# Nanobody mutations against a NifX family protein

The target was a putative Fe-Mo cluster-binding NifX family protein from Acetobacteroides.

Target sequence: MVLGMATSQNSVSAPIDMHFGRCSWFCVYDTGTGEVGFVKNTFTSSNDSAGVQVVEMLEKLGVTVVVAGRFGNRVVDMLKGKGIQLIVVSKEKSVEDIINRTKQSKEL

Starting nanobody, numbered sequentially along the chain: QVQLQESGGGLVQPGGSLRLSCAASGSIANAKWVGWYRQPPGKQREWVATIDRDGDPSYADSVKGRFAISRDNAKNTVYLQMNDLKPEDTAVYYCNARSIYSKSWGQGTQVTVSS

A model of the two together, with the target as the first chain:
């Protein structure tokens, strides 16, 4: 699976961001290969379409699971339509915490 | 289908330095990221550093402040400058890139830090 994790910094020690469409960065992690990349969110100043544009960007990067503290309803519907899973973080977790979780169980 | 090739490994004493190269068979200008990874003896491959197209680097905590990743698009090459090397940095080092390069891992380049 390929995770897209919302974060405010290009660091694995950064916390998962509460705002999927408005975070500054996404960490893209491939659990099969171990590859780690960071992509800037260029849609942070977009009006109501920021979350939709983010989903399309992450889909093109091969993301199959998204992680953030909060998702808008339109984004949730779009993710379901694309078969992309979502995970809501209810407590403060870092990008590295999520990566380490997948290494132990290969699941979240 | 662009291939990546690692070089620059060797035997070095603790506290020493090495510079690894990741040469591409084609243009790296459009790569979203190029990353360095390492496999220590008897352990799983782990992420070391990534550099994006804008030149923004990211590092694993274990190498922050000691390693520096850079890219030279004109030479189609990504570098890993490794300073203050420690025995735990001993590994086979690999480079790879998501989106526009082959996902096959190469043979890598061996780095051995030992007195």
């Amino acid at each position: 699976m390929v995770l897209g994790m919302a974060t405010s910094q290009n660091s694995v020690s950064a916390p998962i961001d509460m705002h999927f469409g408005r975070c500054s960065w996404f960490c893209v992690y491939d659990t099969g290969t171990g590859e780690v990349g960071f992509v800037k969110n260029t849609f942070t100043s977009s009006n109501d379409s920021a979350g939709v544009q983010v989903v399309e960007m992450l889909e093109k990067l091969g993301v199959t699971v998204v992680v953030a503290g909060r998702f808008g309803n339109r984004v949730v519907d779009m993710l379901k339509g694309k078969g992309i899973q979502l995970i809501v973080v209810s407590k403060e977790k870092s990008v590295e915490d999520i990566i380490n979780r997948t290494k132990q169980s290969k699941e979240l | 289908q662009v291939q990546l090739q690692e070089s620059g490994g060797g035997l070095v004493q603790p506290g020493g330095s090495l510079r690894l190269s990741c040469a591409a068979s084609g243009s790296i200008a459009n790569a979203k990221w190029v990353g360095w990874y390492r496999q220590p003896p008897g352990k799983q491959r782990e992420w070391v550093a990534t550099i994006d197209r804008d030149g923004d680097p990211s590092y694993a905590d274990s190498v922050k402040g000691r390693f520096a990743i850079s890219r030279d698009n004109a030479k189609n090459t990504v570098y890993l400058q490794m300073n203050d090397l420690k025995p735990e940095d001993t590994a086979v080092y690999y480079c790879n890139a998501r989106s526009i390069y082959s996902k096959s891992w190469g043979q890598g380049t061996q780095v051995t830090v030992s007195s």

All structures and effects described here were predicted computationally, and none was confirmed by experiment.

## CDR3 near target E35 and CDR2 near target N10

The first candidate, A97→R/R98→K in CDR3, scored far below the incumbent (the best design so far, here the starting nanobody). Binder R98 had formed a salt bridge with target E35 and a hydrogen bond to the backbone of target L61. Lysine paired with target D30 instead and only packed against E35, while position 97 grazed E35 as either residue. Keeping the positive charge at 98 may not have been enough, although the added arginine could also have been responsible.

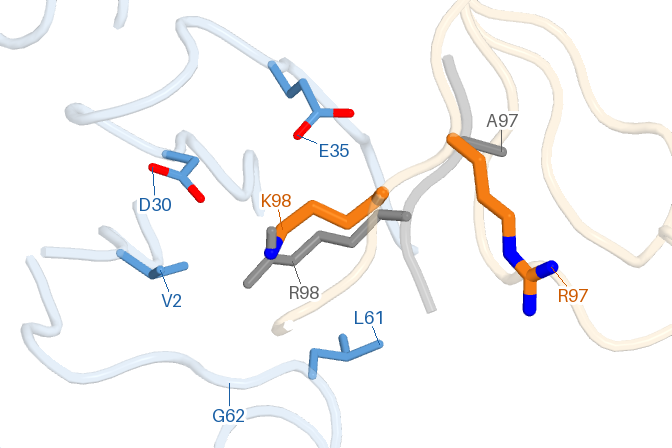
Binder R98→K/A97→R near target D30, E35 and L61, with old side chains in gray, new ones in orange and target residues in blue. The close-ups each come from a single predicted structure, whose polar contacts are dashed; the text counts only contacts that most of the models share.

Predicted binding was reduced by D54→S/S58→P in CDR2. Serine at 54 gave up the salt bridge to target K40, and binder D56 lost its own as well. Proline at 58 still lay against target F38 but, lacking a hydroxyl and a backbone NH, could not reproduce the serine's hydrogen bonds to target N10.

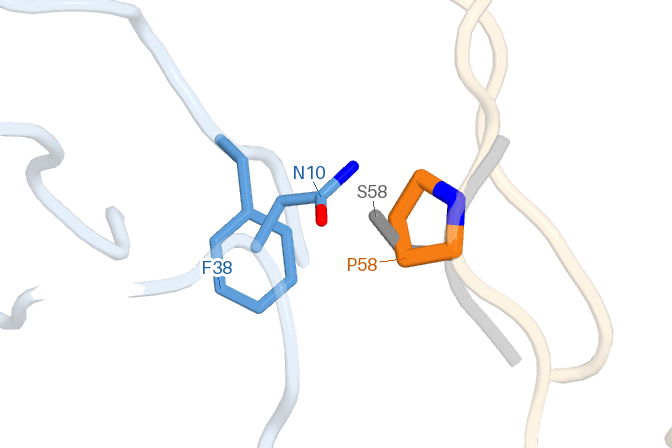
Binder S58→P beside target N10 and F38.

S58→D/R98→D was computed to be highly unfavorable, and the complex could no longer be placed reliably. Aspartate at 98 replaced the partner of target E35 with a like charge, making repulsion plausible. Aspartate at 58 brought a charge to a site that had rested on the ring of target F38.

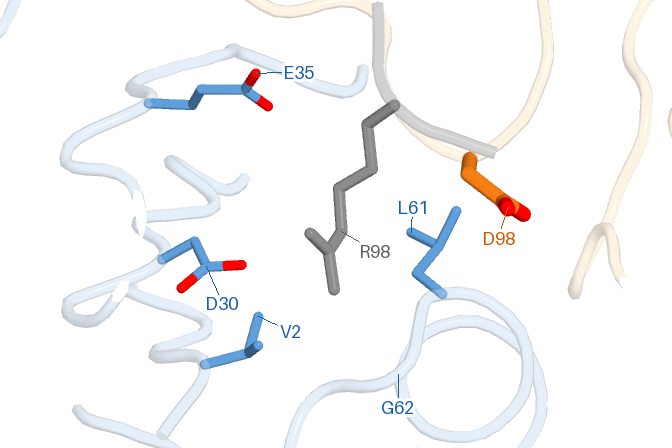
Binder R98→D with target V2, D30, E35 and L61.

The modelled interaction became much weaker with P57→H/S58→D, again leaving no dependable pose. Binder P57 had bonded to target N10 through its backbone, which histidine could in principle also do. Losing the proline's rigidity may have loosened this stretch of CDR2, but the accompanying aspartate was an equally plausible cause.

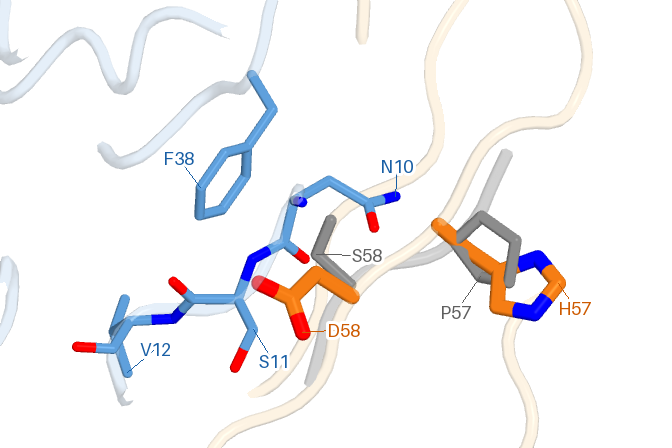
Binder S58→D/P57→H overlaid on the earlier pose, near target N10, S11, V12 and F38.

## The surface around target W25, F38 and K40

D52→F/K103→R scored far below the incumbent, and its binding mode was uncertain. In CDR2, binder D52 had only brushed target W25, F38 and K40, while K103 in CDR3 lay at the fringe of target D30, T33 and E35. Phenylalanine might seem a match for the aromatic neighbors, but there may have been too little room for it. Such light original contacts did not explain the size of the drop.

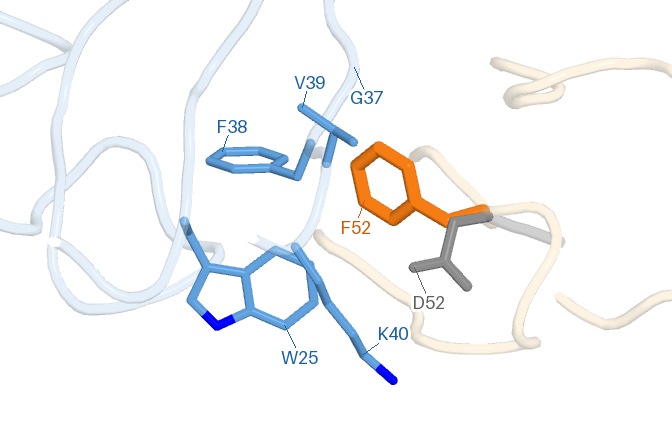
Binder D52→F superimposed on the earlier pose, with target W25, F38 and K40.

The candidate carrying D56→Y/S58→T was predicted to bind more weakly. Binder D56 had packed against target W25 and paired with K40, whereas tyrosine lay against target N10. Threonine at 58 touched N10 and F38 but made none of the serine's hydrogen bonds despite keeping a hydroxyl, and the backbone bond from binder P57 to N10 also disappeared. Packing apparently did not compensate for the lost polar contacts.

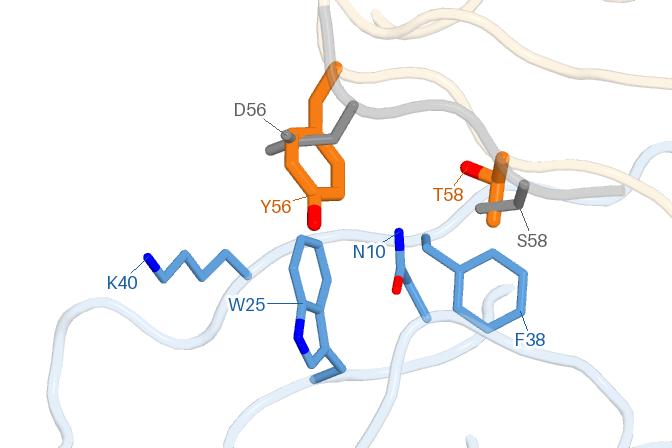
Binder S58→T/D56→Y among target N10, W25, F38 and K40.

Predicted binding was sharply reduced by R98→L/K103→I, which yielded no trustworthy complex. Both CDR3 mutations exchanged a positive side chain for a hydrocarbon near the acidic target residues D30 and E35. Leucine could supply neither the salt bridge nor the side-chain hydrogen bond of binder R98, probably a greater loss than the glancing contacts of K103.

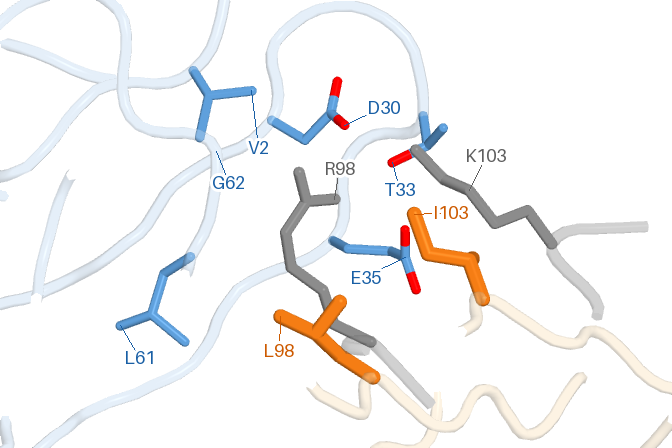
Binder R98→L/K103→I placed on the earlier pose, near target D30, T33, E35 and L61.

D52→I/S58→N was also computed to be very unfavorable, with no well-defined pose. Isoleucine put a branched, nonpolar group at the edge of target W25, F38 and K40. Asparagine at 58 could still form hydrogen bonds, but its larger amide may not have fitted where serine met target N10 and F38.

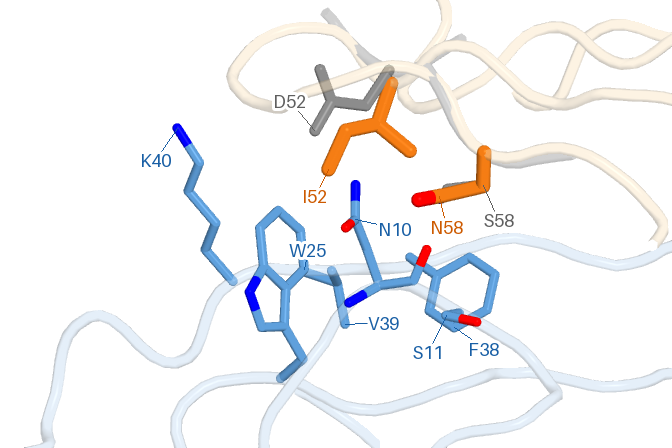
Binder S58→N/D52→I overlaid on the earlier pose, with target N10, W25, F38 and K40.

## The target strand from E35 to V39 and the neighboring L61

With T50→W/A97→N, the modelled interaction got far weaker and the nanobody's position became uncertain. Binder T50 in CDR2 had hydrogen-bonded to the backbone of target V36, so it sat close against the strand, where an indole was probably too bulky. Binder A97 had made only marginal contact with target E35, and the effect of asparagine there could not be separated.

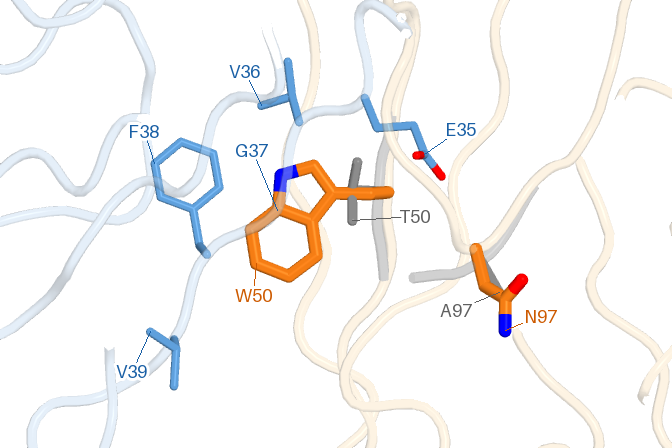
Binder T50→W/A97→N superimposed on the earlier pose, along target E35 to V39.

N30→D/V34→L in CDR1 was predicted to bind more tightly and became the incumbent. Neither binder position made a persistent contact with the target before or after, and binder R98 lost its hydrogen bond to the backbone of target L61. The contacts therefore did not explain the gain. An indirect effect on loop shape or internal packing was possible.

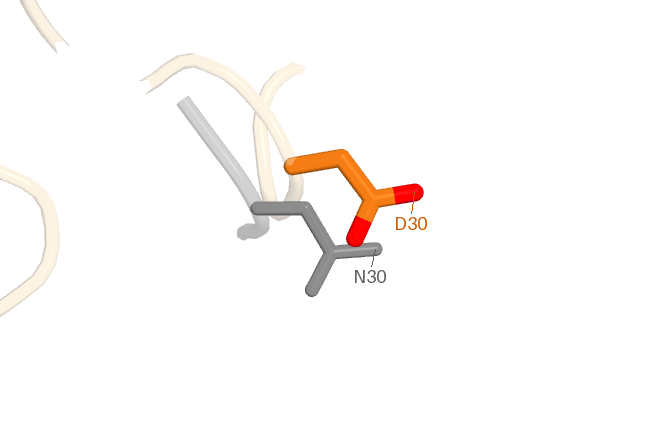
Binder N30→D, with no target residue close enough to be drawn.

Predicted binding was essentially unchanged by K32→W/T50→V, which was not carried forward. In CDR1, tryptophan extended the lysine's contact with target L61 to V39 and M57. Valine at 50, similar in size to threonine but without its hydroxyl, traded the bond to target V36 for packing on F38. Elsewhere, binder D54 paired with target K40 and binder R98 regained its bond to L61, but binder W33 lost its hold on F38 and S58 lost a hydrogen bond to target N10. The gains and losses appeared to cancel.

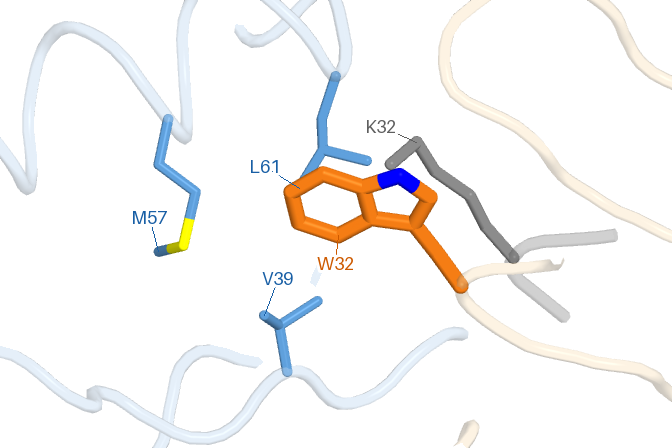
Binder K32→W beside target V39, M57 and L61.

T50→V/R98→P scored far below the incumbent and produced no reliable pose. Valine again removed the hydroxyl that bonded to target V36, but it had been tolerated in the preceding candidate. That pointed to the proline, which eliminated the salt bridge to target E35 and may have distorted the CDR3 backbone.

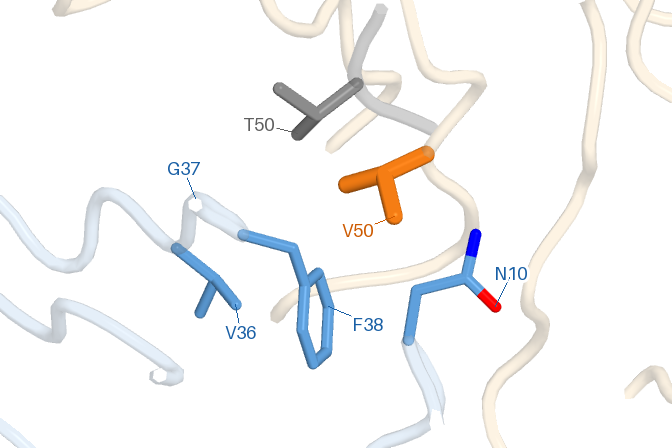
Binder T50→V with target N10, V36, G37 and F38.

## Target F38 and the acidic patch at D30 and E35

For D52→N/S58→K, predicted binding was greatly reduced and the docking was unresolved. Asparagine was a modest change at a position that only skimmed target W25 and F38. Lysine was a more drastic one, putting a long, charged chain where serine had bonded to target N10 and packed on F38.

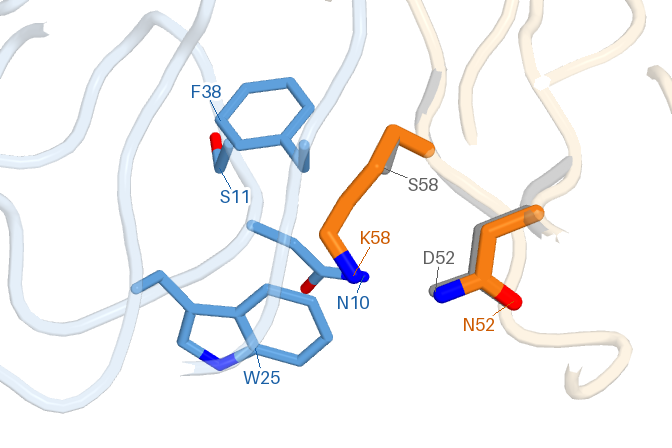
Binder S58→K/D52→N placed on the earlier pose, near target N10, S11, W25 and F38.

N96→D/R98→T was computed to be strongly unfavorable, leaving no credible arrangement of the complex. Both CDR3 residues had engaged target E35, N96 by a hydrogen bond and packing and R98 by a salt bridge. Aspartate turned a hydrogen-bond donor into a negative charge, and threonine was short and neutral, so the glutamate probably lost its partners and faced repulsion too.

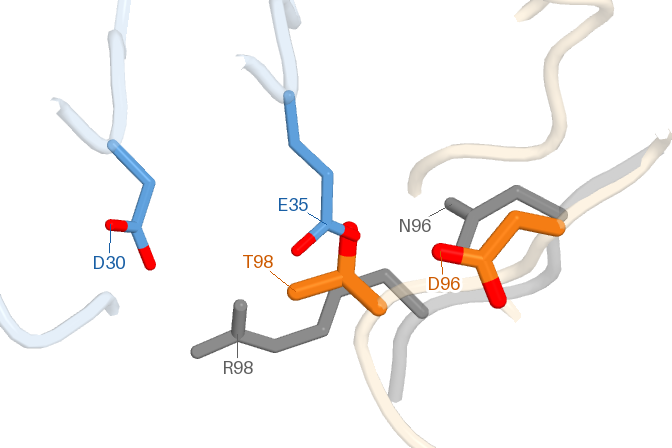
Binder R98→T/N96→D overlaid on the earlier pose, with target D30 and E35.

The CDR2 candidate T50→H/S58→Y was predicted to bind much more weakly, and its pose was doubtful. Small hydroxyl side chains that had bonded to target V36 and N10, respectively, were both replaced by rings. Crowding against the target was a likely explanation, consistent with the earlier tryptophan at 50 and lysine at 58.

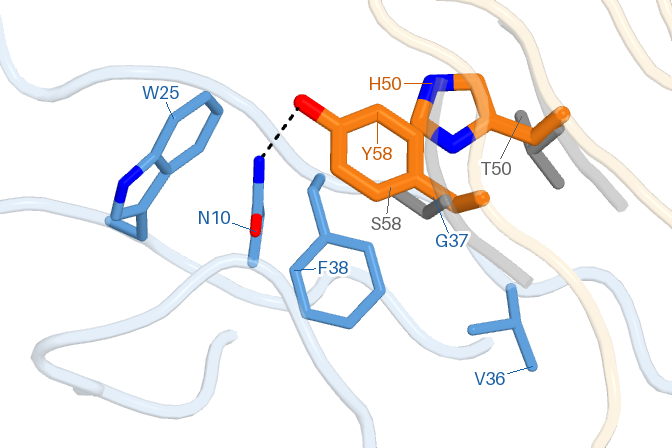
Binder S58→Y/T50→H near target N10, W25, V36 and F38.

Predicted binding was improved by D52→N/K103→P, and this candidate replaced the incumbent. Where aspartate had barely reached the target, asparagine hydrogen-bonded to the backbone of target F38, plausibly because its amide can donate a hydrogen bond. Proline gave up the salt bridge that binder K103 made with target E35 in the incumbent and only grazed T33 and E35.

Meanwhile, binder R98 added packing and a salt bridge with target D30, and framework R45 bonded to the backbone of target T33, although binder S58 lost its bond to the N10 backbone. Neither mutation was tested alone, so the credit could not be divided. The result did suggest that lysine at 58 had been the main liability in D52→N/S58→K.

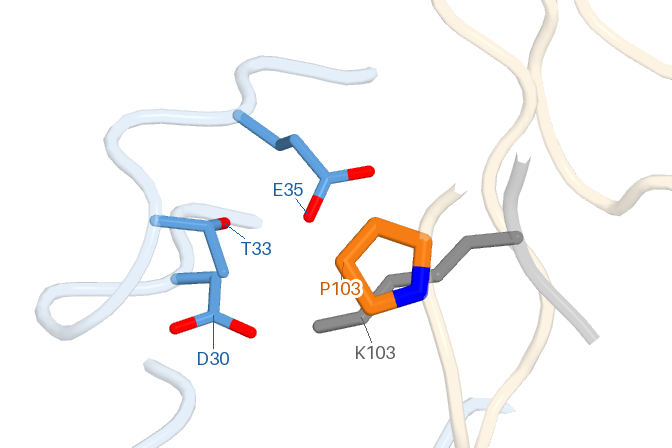
Binder K103→P beside target D30, T33 and E35.

S58→D/P103→A scored far below the new incumbent, with no dependable placement. Binder S58 had hydrogen-bonded to target N10 and packed against N10 and F38, whereas P103 had hardly touched the target. Every candidate with aspartate at 58 had fared this way, whatever its other mutation, which implicated the charge without clearing the alanine.

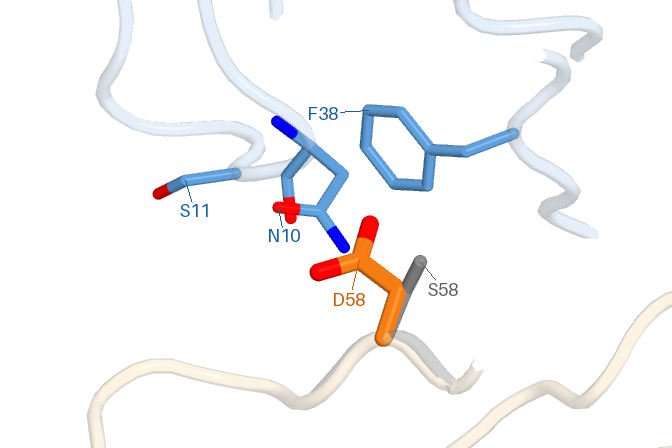
Binder S58→D superimposed on the earlier pose, with target N10, S11 and F38.

## The assembled interface

The best design carried N30→D/V34→L/D52→N/K103→P. It scored above the starting nanobody, and its interface was predicted with confidence.

Final sequence: QVQLQESGGGLVQPGGSLRLSCAASGSIADAKWLGWYRQPPGKQREWVATINRDGDPSYADSVKGRFAISRDNAKNTVYLQMNDLKPEDTAVYYCNARSIYSPSWGQGTQVTVSS

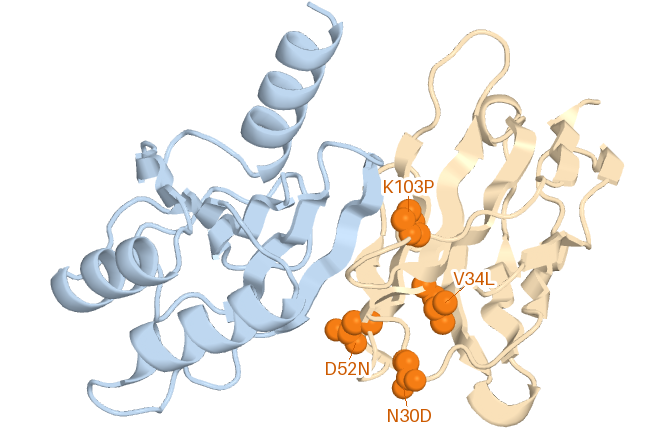
The whole final complex, with the target in pale blue, the binder in pale orange and the side chains that differ from the start as orange spheres.

## What the target wants from a binder

The predictions favored a binder that lay along the target strand from E35 to F38, combining aromatic packing with hydrogen bonds to the backbone. Binder W33 covered target V28, G37, F38 and L61, and framework Y37, W47 and W105 packed against target E35, V12, V36 and F38. These aromatics were never mutated, so their importance was inferred from contacts alone. Binder W33 and N52 bonded to the backbone of F38, and Y37 and T50 to that of V36.

At target D30 and E35, the predictions favored arginine at binder position 98, supported by a neutral hydrogen-bond donor at 96. At target N10 and F38, they favored serine at 58, next to P57. Every candidate that replaced R98 or S58 scored below its incumbent, even with lysine or threonine respectively, although each also carried a second mutation. Position 50 appeared to need a small side chain, and position 52 suited a compact amide. The best design also had D30, L34 and P103 in its loops, with little or no direct contact.

The predictions argued against rings at binder position 50, large hydrophobic residues at 52, bulk or charge at 58, and acidic side chains facing target D30 and E35.